Substitutions in an antibody Fv designed against a GCN5 N-acetyltransferase

The starting design was an antibody Fv, its heavy (HC) and light (LC) variable domains modelled against helices, strands and the C-terminal loop of N-acetyltransferase GCN5 from Brochothrix campestris. All structures and binding effects described here were computed, and only experiments could confirm them.

Target: MEFDQQTIDEAIYVCEKRGRIIGFISVYLPDKFVHHLYVDQVEKGRGVGRALLQTVIDLIDEPISLKCVCQNETALRFYKQLGWKSVSIGHDESSYCLLKYFKNTLTEER

Starting design: VH: EVQLVESGGGLVQPGGSLRLSCAASGFTFSKYFMSWVRQAPGKGLEWVSVINQKGYTKYADSVKGRFTISRHNSKNTLYLQMNSLRAEDTAVYYCARFDRPKYVWGQGTTVTVSS VL: DIVMTQSPSFLSASVGDRVTITCRASQGIDNWLAWYQQKPGKAPKLLIYADDILDSGVPSRFSGSGSGTEFTLTISSLQPEDFATYYCQQTDRNMVMTFGQGTKLEIK

The predicted pose of the binder on its target:
Amino acid sequence: MEFDQQTIDEAIYVCEKRGRIIGFISVYLPDKFVHHLYVDQVEKGRGVGRALLQTVIDLIDEPISLKCVCQNETALRFYKQLGWKSVSIGHDESSYCLLKYFKNTLTEER
Amino acid sequence: EVQLVESGGGLVQPGGSLRLSCAASGFTFSKYFMSWVRQAPGKGLEWVSVINQKGYTKYADSVKGRFTISRHNSKNTLYLQMNSLRAEDTAVYYCARFDRPKYVWGQGTTVTVSS
Amino acid sequence: DIVMTQSPSFLSASVGDRVTITCRASQGIDNWLAWYQQKPGKAPKLLIYADDILDSGVPSRFSGSGSGTEFTLTISSLQPEDFATYYCQQTDRNMVMTFGQGTKLEIK
Repeated sequence: MEFDQQTIDEAIYVCEKRGRIIGFISVYLPDKFVHHLYVDQVEKGRGVGRALLQTVIDLIDEPISLKCVCQNETALRFYKQLGWKSVSIGHDESSYCLLKYFKNTLTEER
Repeated sequence: EVQLVESGGGLVQPGGSLRLSCAASGFTFSKYFMSWVRQAPGKGLEWVSVINQKGYTKYADSVKGRFTISRHNSKNTLYLQMNSLRAEDTAVYYCARFDRPKYVWGQGTTVTVSS
Repeated sequence: DIVMTQSPSFLSASVGDRVTITCRASQGIDNWLAWYQQKPGKAPKLLIYADDILDSGVPSRFSGSGSGTEFTLTISSLQPEDFATYYCQQTDRNMVMTFGQGTKLEIK
């Protein structure tokens, strides 16, 4: 898993296999918001999406958000299986589910 | 394959001490919250303690001050030091790894506190 | 502190019956609810996580539903191997696990 420096306020992380990019994730850092998650079709089902999400989760201290079109039941189940929680339904050009990843907070009981 | 194997259970007298271990394999141990859960004979499941990646801990009120959870990341081992044991501490003790949003459990080790 | 209350605590049923077990949280829970099956002398076995997702290898006769404060485990047609004790479980933000008191399911 490699990191590439990108545009102002947007961080992009890529997954490579033998020098080829097989997936990427982009996050808008001011809002802690994942804008894109793509995995090469032939690499789907091999944990690439999970690894890309984990990279963002490991680097960002606060809850992370993303949108998923409500009709995309496959993607919603994927995120739910990874511990993302639907927190609201919004309406832009279509209905979307706002998902958040809440980090565990056991830091003050020491 | 992820494995959690508890050991160190046995028979001990009230007021005695015992140290449980949980050997972990098949994952990067240092990256996970680890927990102890116990079950007294014929009773339900009871959370005992948790330790995070940085060593911060929390305890159930019933064991606070008597039990100490710890971890040795380079040995892939979770510990539970149990002091001032009481009859009500008699239970099977399970090690659990939190792998959000679910837990992976060990097989358990039995602690019997009896005169 | 969150209290998880299961009902019923004890249930007698026949092979082929539809069985429903409920779990109620004393307040809305932040993390997803899990259901476990436990047979005597064995560690708990995960059945359902994230309220309604079957764990790998769990038969489709098991299903989970609910949200907020009330959650349900359903077995659509009991099999002989389903006679066991069932627990609901949640984890709060401080990683404290909370279990329901259990439901013992026995053959009628």

Numbering is sequential along each chain; antibody residues are marked HC or LC, and unmarked residues belong to the target. HC Phe33, Val50, Asn52 and Tyr56 gathered around Leu106, while HC Arg100 hydrogen-bonded to Asn104 and the backbone of Gly83 and Phe102. LC CDR1 met Lys85 on a strand, LC CDR2 faced helical Lys80 and Gln81, and LC CDR3 lay along Asn104 and Thr105. Each variant was compared with its parent, the best design up to that point.

1. With glutamate in place of HC Asp99 and serine in place of HC Pro101, computed binding went down. The proline had rested against Gly83, whereas the aspartate had no stable partner. The variant could not be placed reliably, but losing the proline's rigidity may have loosened HC CDR3.

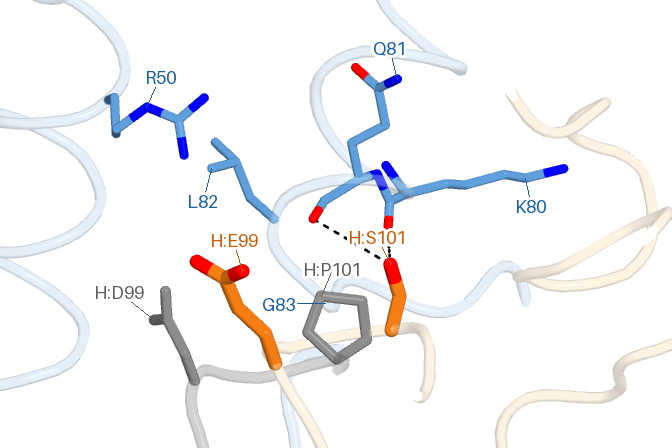
Serine in place of HC Pro101 and glutamate in place of HC Asp99 near target Arg50 and Gly83, with old side chains gray, new ones orange and target residues blue. Dashes in these pictures mark polar contacts in a single prediction; the text follows the consensus of the predictions, so the two can differ.

2. The next variant had glutamate in place of HC Gln53, glutamine in place of HC Arg100, methionine in place of LC Asn31 and leucine in place of LC Met95. Computed binding went up, and it became the parent. HC Gln100 gave up the hydrogen bond to Asn104 but kept those to the Gly83 and Phe102 backbone, so these needed no positive charge. LC Met31 bonded through its backbone to Lys85 and laid its nonpolar side chain against Phe102. LC Leu95 preserved contact with Asn104, which HC Glu53 only grazed, and LC Arg93 gained a bond to the Lys103 backbone. No single substitution could be credited.

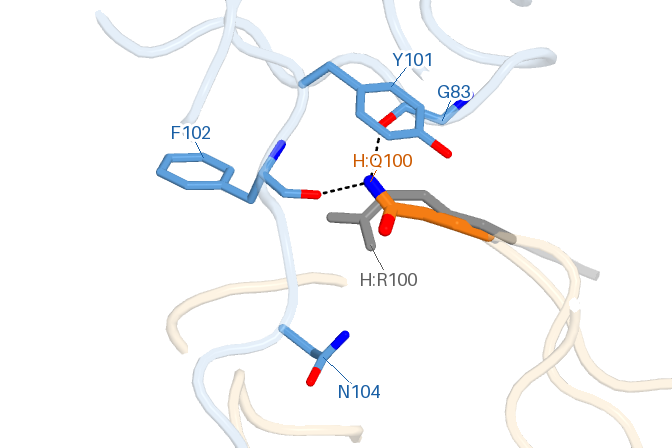
Glutamine in place of HC Arg100, with target Gly83, Tyr101, Phe102 and Asn104.

3. Phenylalanine in place of both HC Tyr56 and HC Pro101, leucine in place of LC Ile53 and proline in place of LC Leu95 sent computed binding sharply down. All the original residues had touched the target, and no dependable complex emerged without them. An aromatic ring may have been too bulky beside Gly83, or the new proline may have distorted LC CDR3.

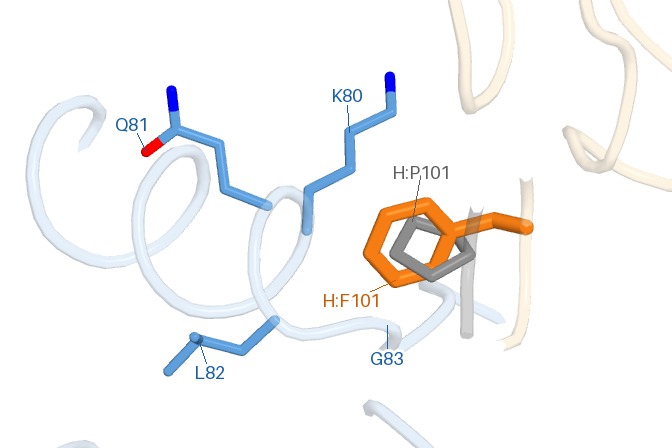
Phenylalanine in place of HC Pro101, overlaid on the parent's pose near target Gln81 and Gly83.

4. Given isoleucine in place of HC Tyr56, phenylalanine in place of HC Lys58, glutamate in place of LC Asp30 and histidine in place of LC Tyr49, computed binding went down. HC Ile56 still covered Leu106 through Glu108, but HC Phe58 could not reproduce the lysine's salt bridge with Glu109, and HC Asn52 no longer leaned on Leu106. The LC positions scarcely met the target, so the HC changes seemed the likelier cause.

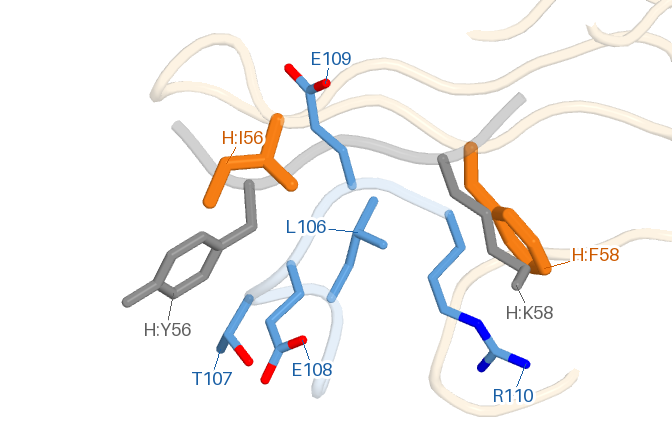
Isoleucine in place of HC Tyr56 and phenylalanine in place of HC Lys58, beside target Leu106 through Arg110.

5. Asparagine in place of HC Glu53, together with tryptophan in place of LC Ile53, brought computed binding far down. The glutamate had only brushed Asn104, but the isoleucine had nestled against Lys80 and Gln81. The much larger indole may not have fitted against that helix, although the variant's placement was too uncertain to tell.

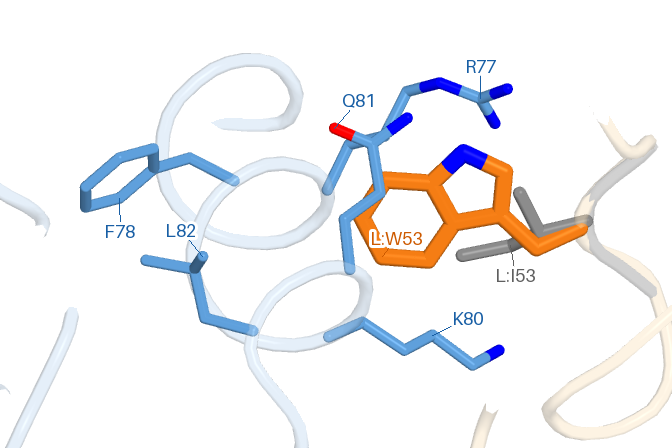
Tryptophan in place of LC Ile53, overlaid on the parent's pose near target Arg77, Lys80 and Gln81.

6. When phenylalanine was put in place of LC Tyr49 and proline in place of LC Arg93, computed binding went down steeply. The tyrosine had hardly reached Gln81, whereas the arginine had lain against Phe102, bonded to the Lys103 backbone and paired main chain to main chain with Thr105. No credible pose resulted; proline, lacking both an amide hydrogen and a long side chain, probably disrupted this arrangement.

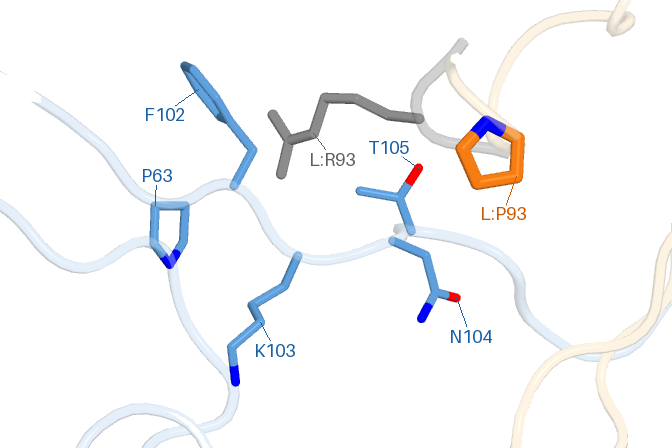
Proline in place of LC Arg93, overlaid on the parent's pose along target Phe102 through Thr105.

7. With isoleucine in place of HC Phe29 and alanine in place of HC Phe33, computed binding went up, giving a new parent. Neither new residue held the target, and the ring's contact with Asn104 disappeared, while HC Pro101 gained Gln81. Removing bulk may have let neighbouring loops settle, but the contacts offered no clear explanation.

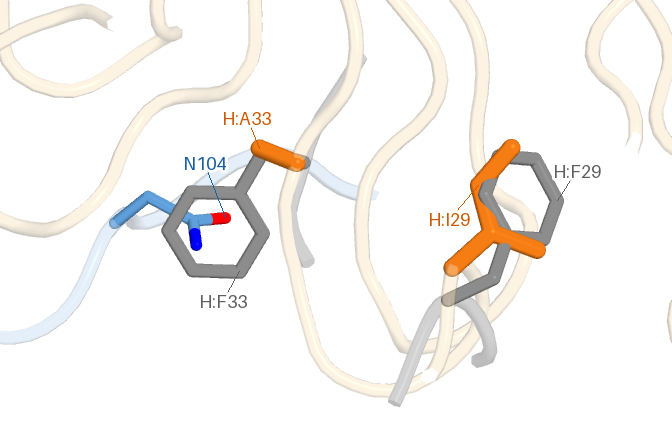
Alanine in place of HC Phe33 and isoleucine in place of HC Phe29, with target Asn104.

8. Aspartate in place of HC Lys31, glutamate in place of HC Asp99 and leucine in place of LC Tyr49 drove computed binding well down. In the parent, HC Asp99 had formed a salt bridge with Arg50, LC Tyr49 had rested on Gln81, and HC Lys31 had no lasting contact. Glutamate kept the negative charge, but without a trustworthy pose the cause remained open.

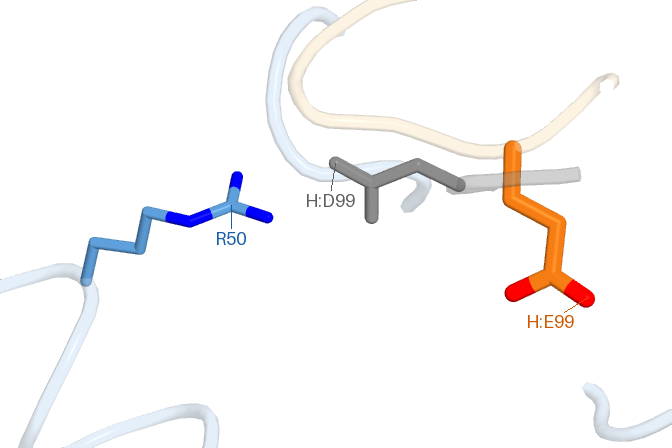
Glutamate in place of HC Asp99, overlaid on the parent's pose beside target Arg50.

9. Threonine in place of HC Gln100 and asparagine in place of LC Asp30 left computed binding about level, and the parent stayed. The shorter threonine still touched Tyr101 but lost the bonds to the Gly83 and Phe102 backbone, suggesting that these were dispensable here. LC position 30 merely skimmed Lys85 with either side chain.

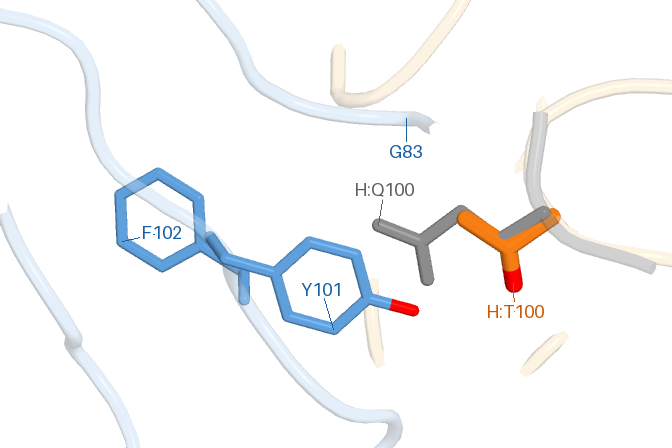
Threonine in place of HC Gln100, with target Gly83, Tyr101 and Phe102.

10. On restoring arginine in place of HC Gln100 and asparagine in place of LC Met31, computed binding went down. The arginine added a hydrogen bond to Tyr101 but lacked the one to Gly83, and the asparagine touched Lys85 without the methionine's backbone bond. This supported the pair introduced in variant 2 without separating their effects.

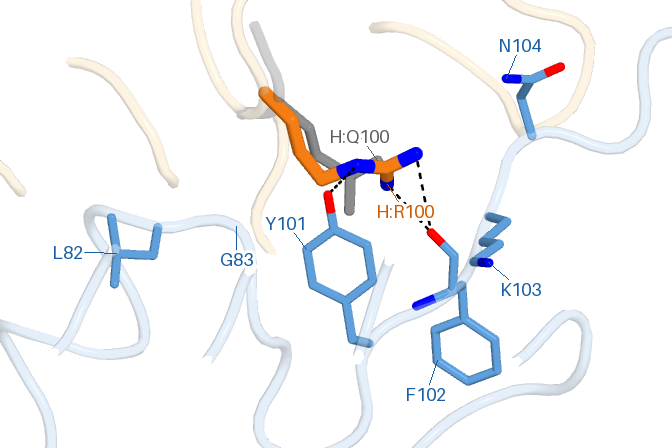
Arginine in place of HC Gln100, with target Gly83, Tyr101 and Phe102.

11. For glutamate in place of HC Asp99, tryptophan in place of HC Tyr103 and phenylalanine in place of LC Trp32, computed binding went up, and all were carried forward. HC Glu99 maintained the Arg50 salt bridge, so this substitution alone was unlikely to explain variants 1 and 8. HC Trp103 stayed clear of the target. The smaller LC Phe32 still covered Gly83 and Lys85, and LC Ile53 gained Arg77, perhaps reflecting a closer fit against the helix.

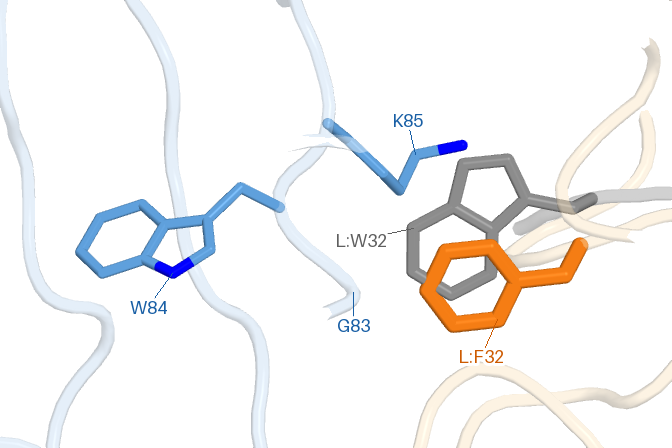
Phenylalanine in place of LC Trp32, with target Gly83, Trp84 and Lys85.

12. A variant with glutamate in place of HC Lys31 and arginine in place of HC Gln100 saw computed binding go down. HC position 31 remained out of contact. The arginine kept the glutamine's backbone partners and bonded to Tyr101, and LC Arg93 gained a salt bridge with Glu62. However, HC Pro101 lost Gln81 and LC Phe32 lost Lys85, so the larger side chain may have displaced its neighbours.

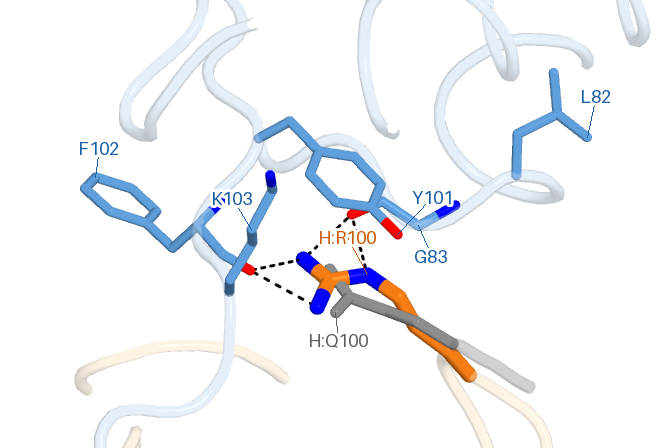
Arginine in place of HC Gln100, with target Leu82, Gly83, Tyr101 and Phe102.

13. Combining arginine in place of HC Gln100, serine in place of HC Pro101 and asparagine in place of LC Met31 took computed binding down markedly. The arginine left Tyr101 and Phe102 for Gln54 and Leu82, ending close to the like-charged Arg50. The serine bonded to the Lys80 and Gln81 backbone instead of resting on Gly83, and LC Asn31 lost Phe102. A more flexible loop may have let the arginine stray into repulsion.

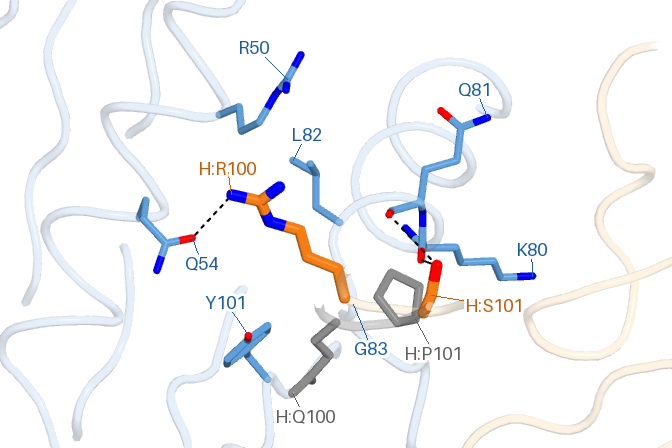
Arginine in place of HC Gln100 and serine in place of HC Pro101, with target Arg50, Gln54, Lys80 and Gln81.

14. With leucine in place of HC Glu53 and tyrosine in place of HC Pro101, computed binding went a long way down. Leucine could not supply the glutamate's hydrogen bond to Asn104, and tyrosine put a large ring where compact proline had met Gln81 and Gly83. Either might explain why the model found no convincing placement.

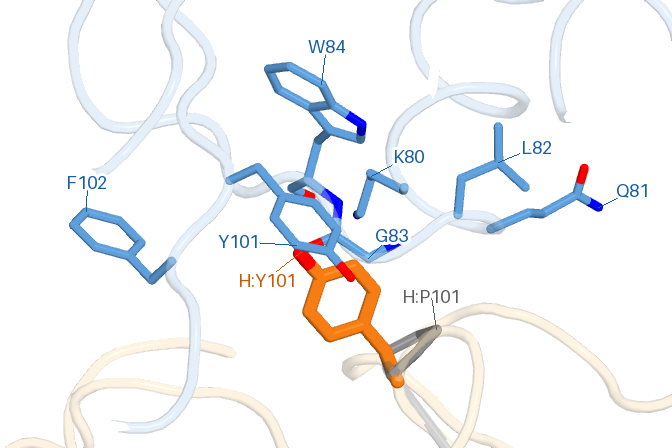
Tyrosine in place of HC Pro101, overlaid on the parent's pose near target Gln81, Leu82 and Gly83.

15. Leucine in place of HC Val50 and tyrosine in place of LC Asn94 pushed computed binding heavily down. The tyrosine traded a hydrogen bond to Thr105 for contact with Leu106, which HC Leu50 no longer reached. HC Asn52 and HC Lys58 also stopped resting against Leu106, and HC Glu53 lost its bond to Asn104, as though added bulk had pried the target loop away.

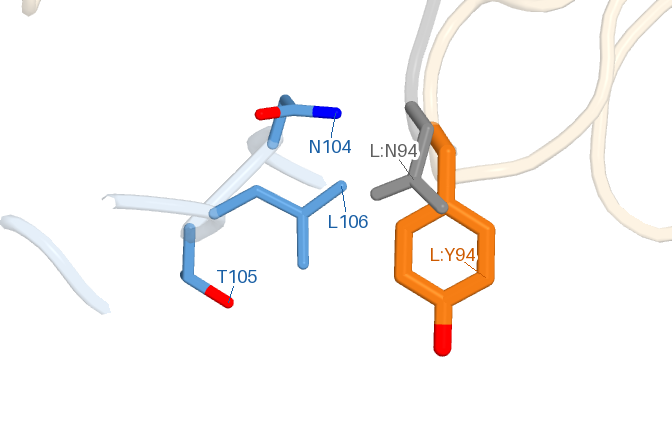
Tyrosine in place of LC Asn94, with target Asn104, Thr105 and Leu106.

The best design was variant 11, which also carried the substitutions of variants 2 and 7. Its computed binding stood far above the starting design's, although the interface was predicted with only moderate confidence.

Final design: VH: EVQLVESGGGLVQPGGSLRLSCAASGFTISKYAMSWVRQAPGKGLEWVSVINEKGYTKYADSVKGRFTISRHNSKNTLYLQMNSLRAEDTAVYYCARFEQPKWVWGQGTTVTVSS VL: DIVMTQSPSFLSASVGDRVTITCRASQGIDMFLAWYQQKPGKAPKLLIYADDILDSGVPSRFSGSGSGTEFTLTISSLQPEDFATYYCQQTDRNLVMTFGQGTKLEIK

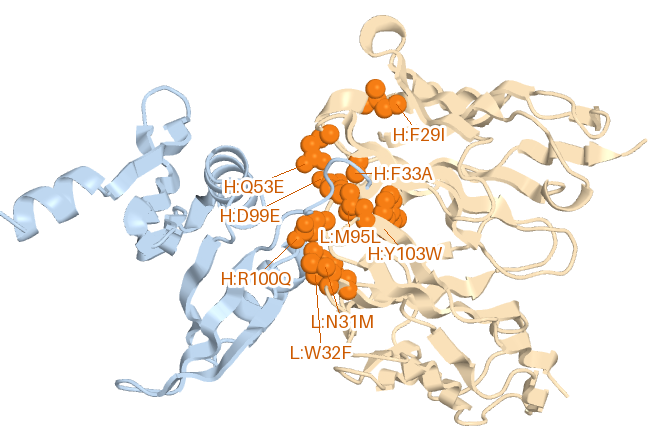
The whole final complex, with the target pale blue, the antibody pale orange and side chains differing from the start as orange spheres.

The predictions favored a close, uncrowded grip on the loop from Phe102 to Glu108. Hydrogen-bonding side chains at HC Asn52, HC Glu53, LC Arg93 and LC Asn94 held it, while HC Tyr56, HC Lys58 and LC Leu95 provided packing. Around Gly83, Lys85 and Tyr101, they favored compact HC Pro101, neutral HC Gln100 (or threonine) and nonpolar LC Met31 and LC Phe32. On the helices, acidic HC Glu99 and LC Asp52 matched Arg50 and Lys80, with medium-sized LC Ile53 alongside.

Since substitutions always came in groups, the cautions remained inferences. The predictions argued against restoring arginine at HC 100, replacing HC Pro101, introducing proline into LC CDR3, and adding large rings at LC 53 or LC 94.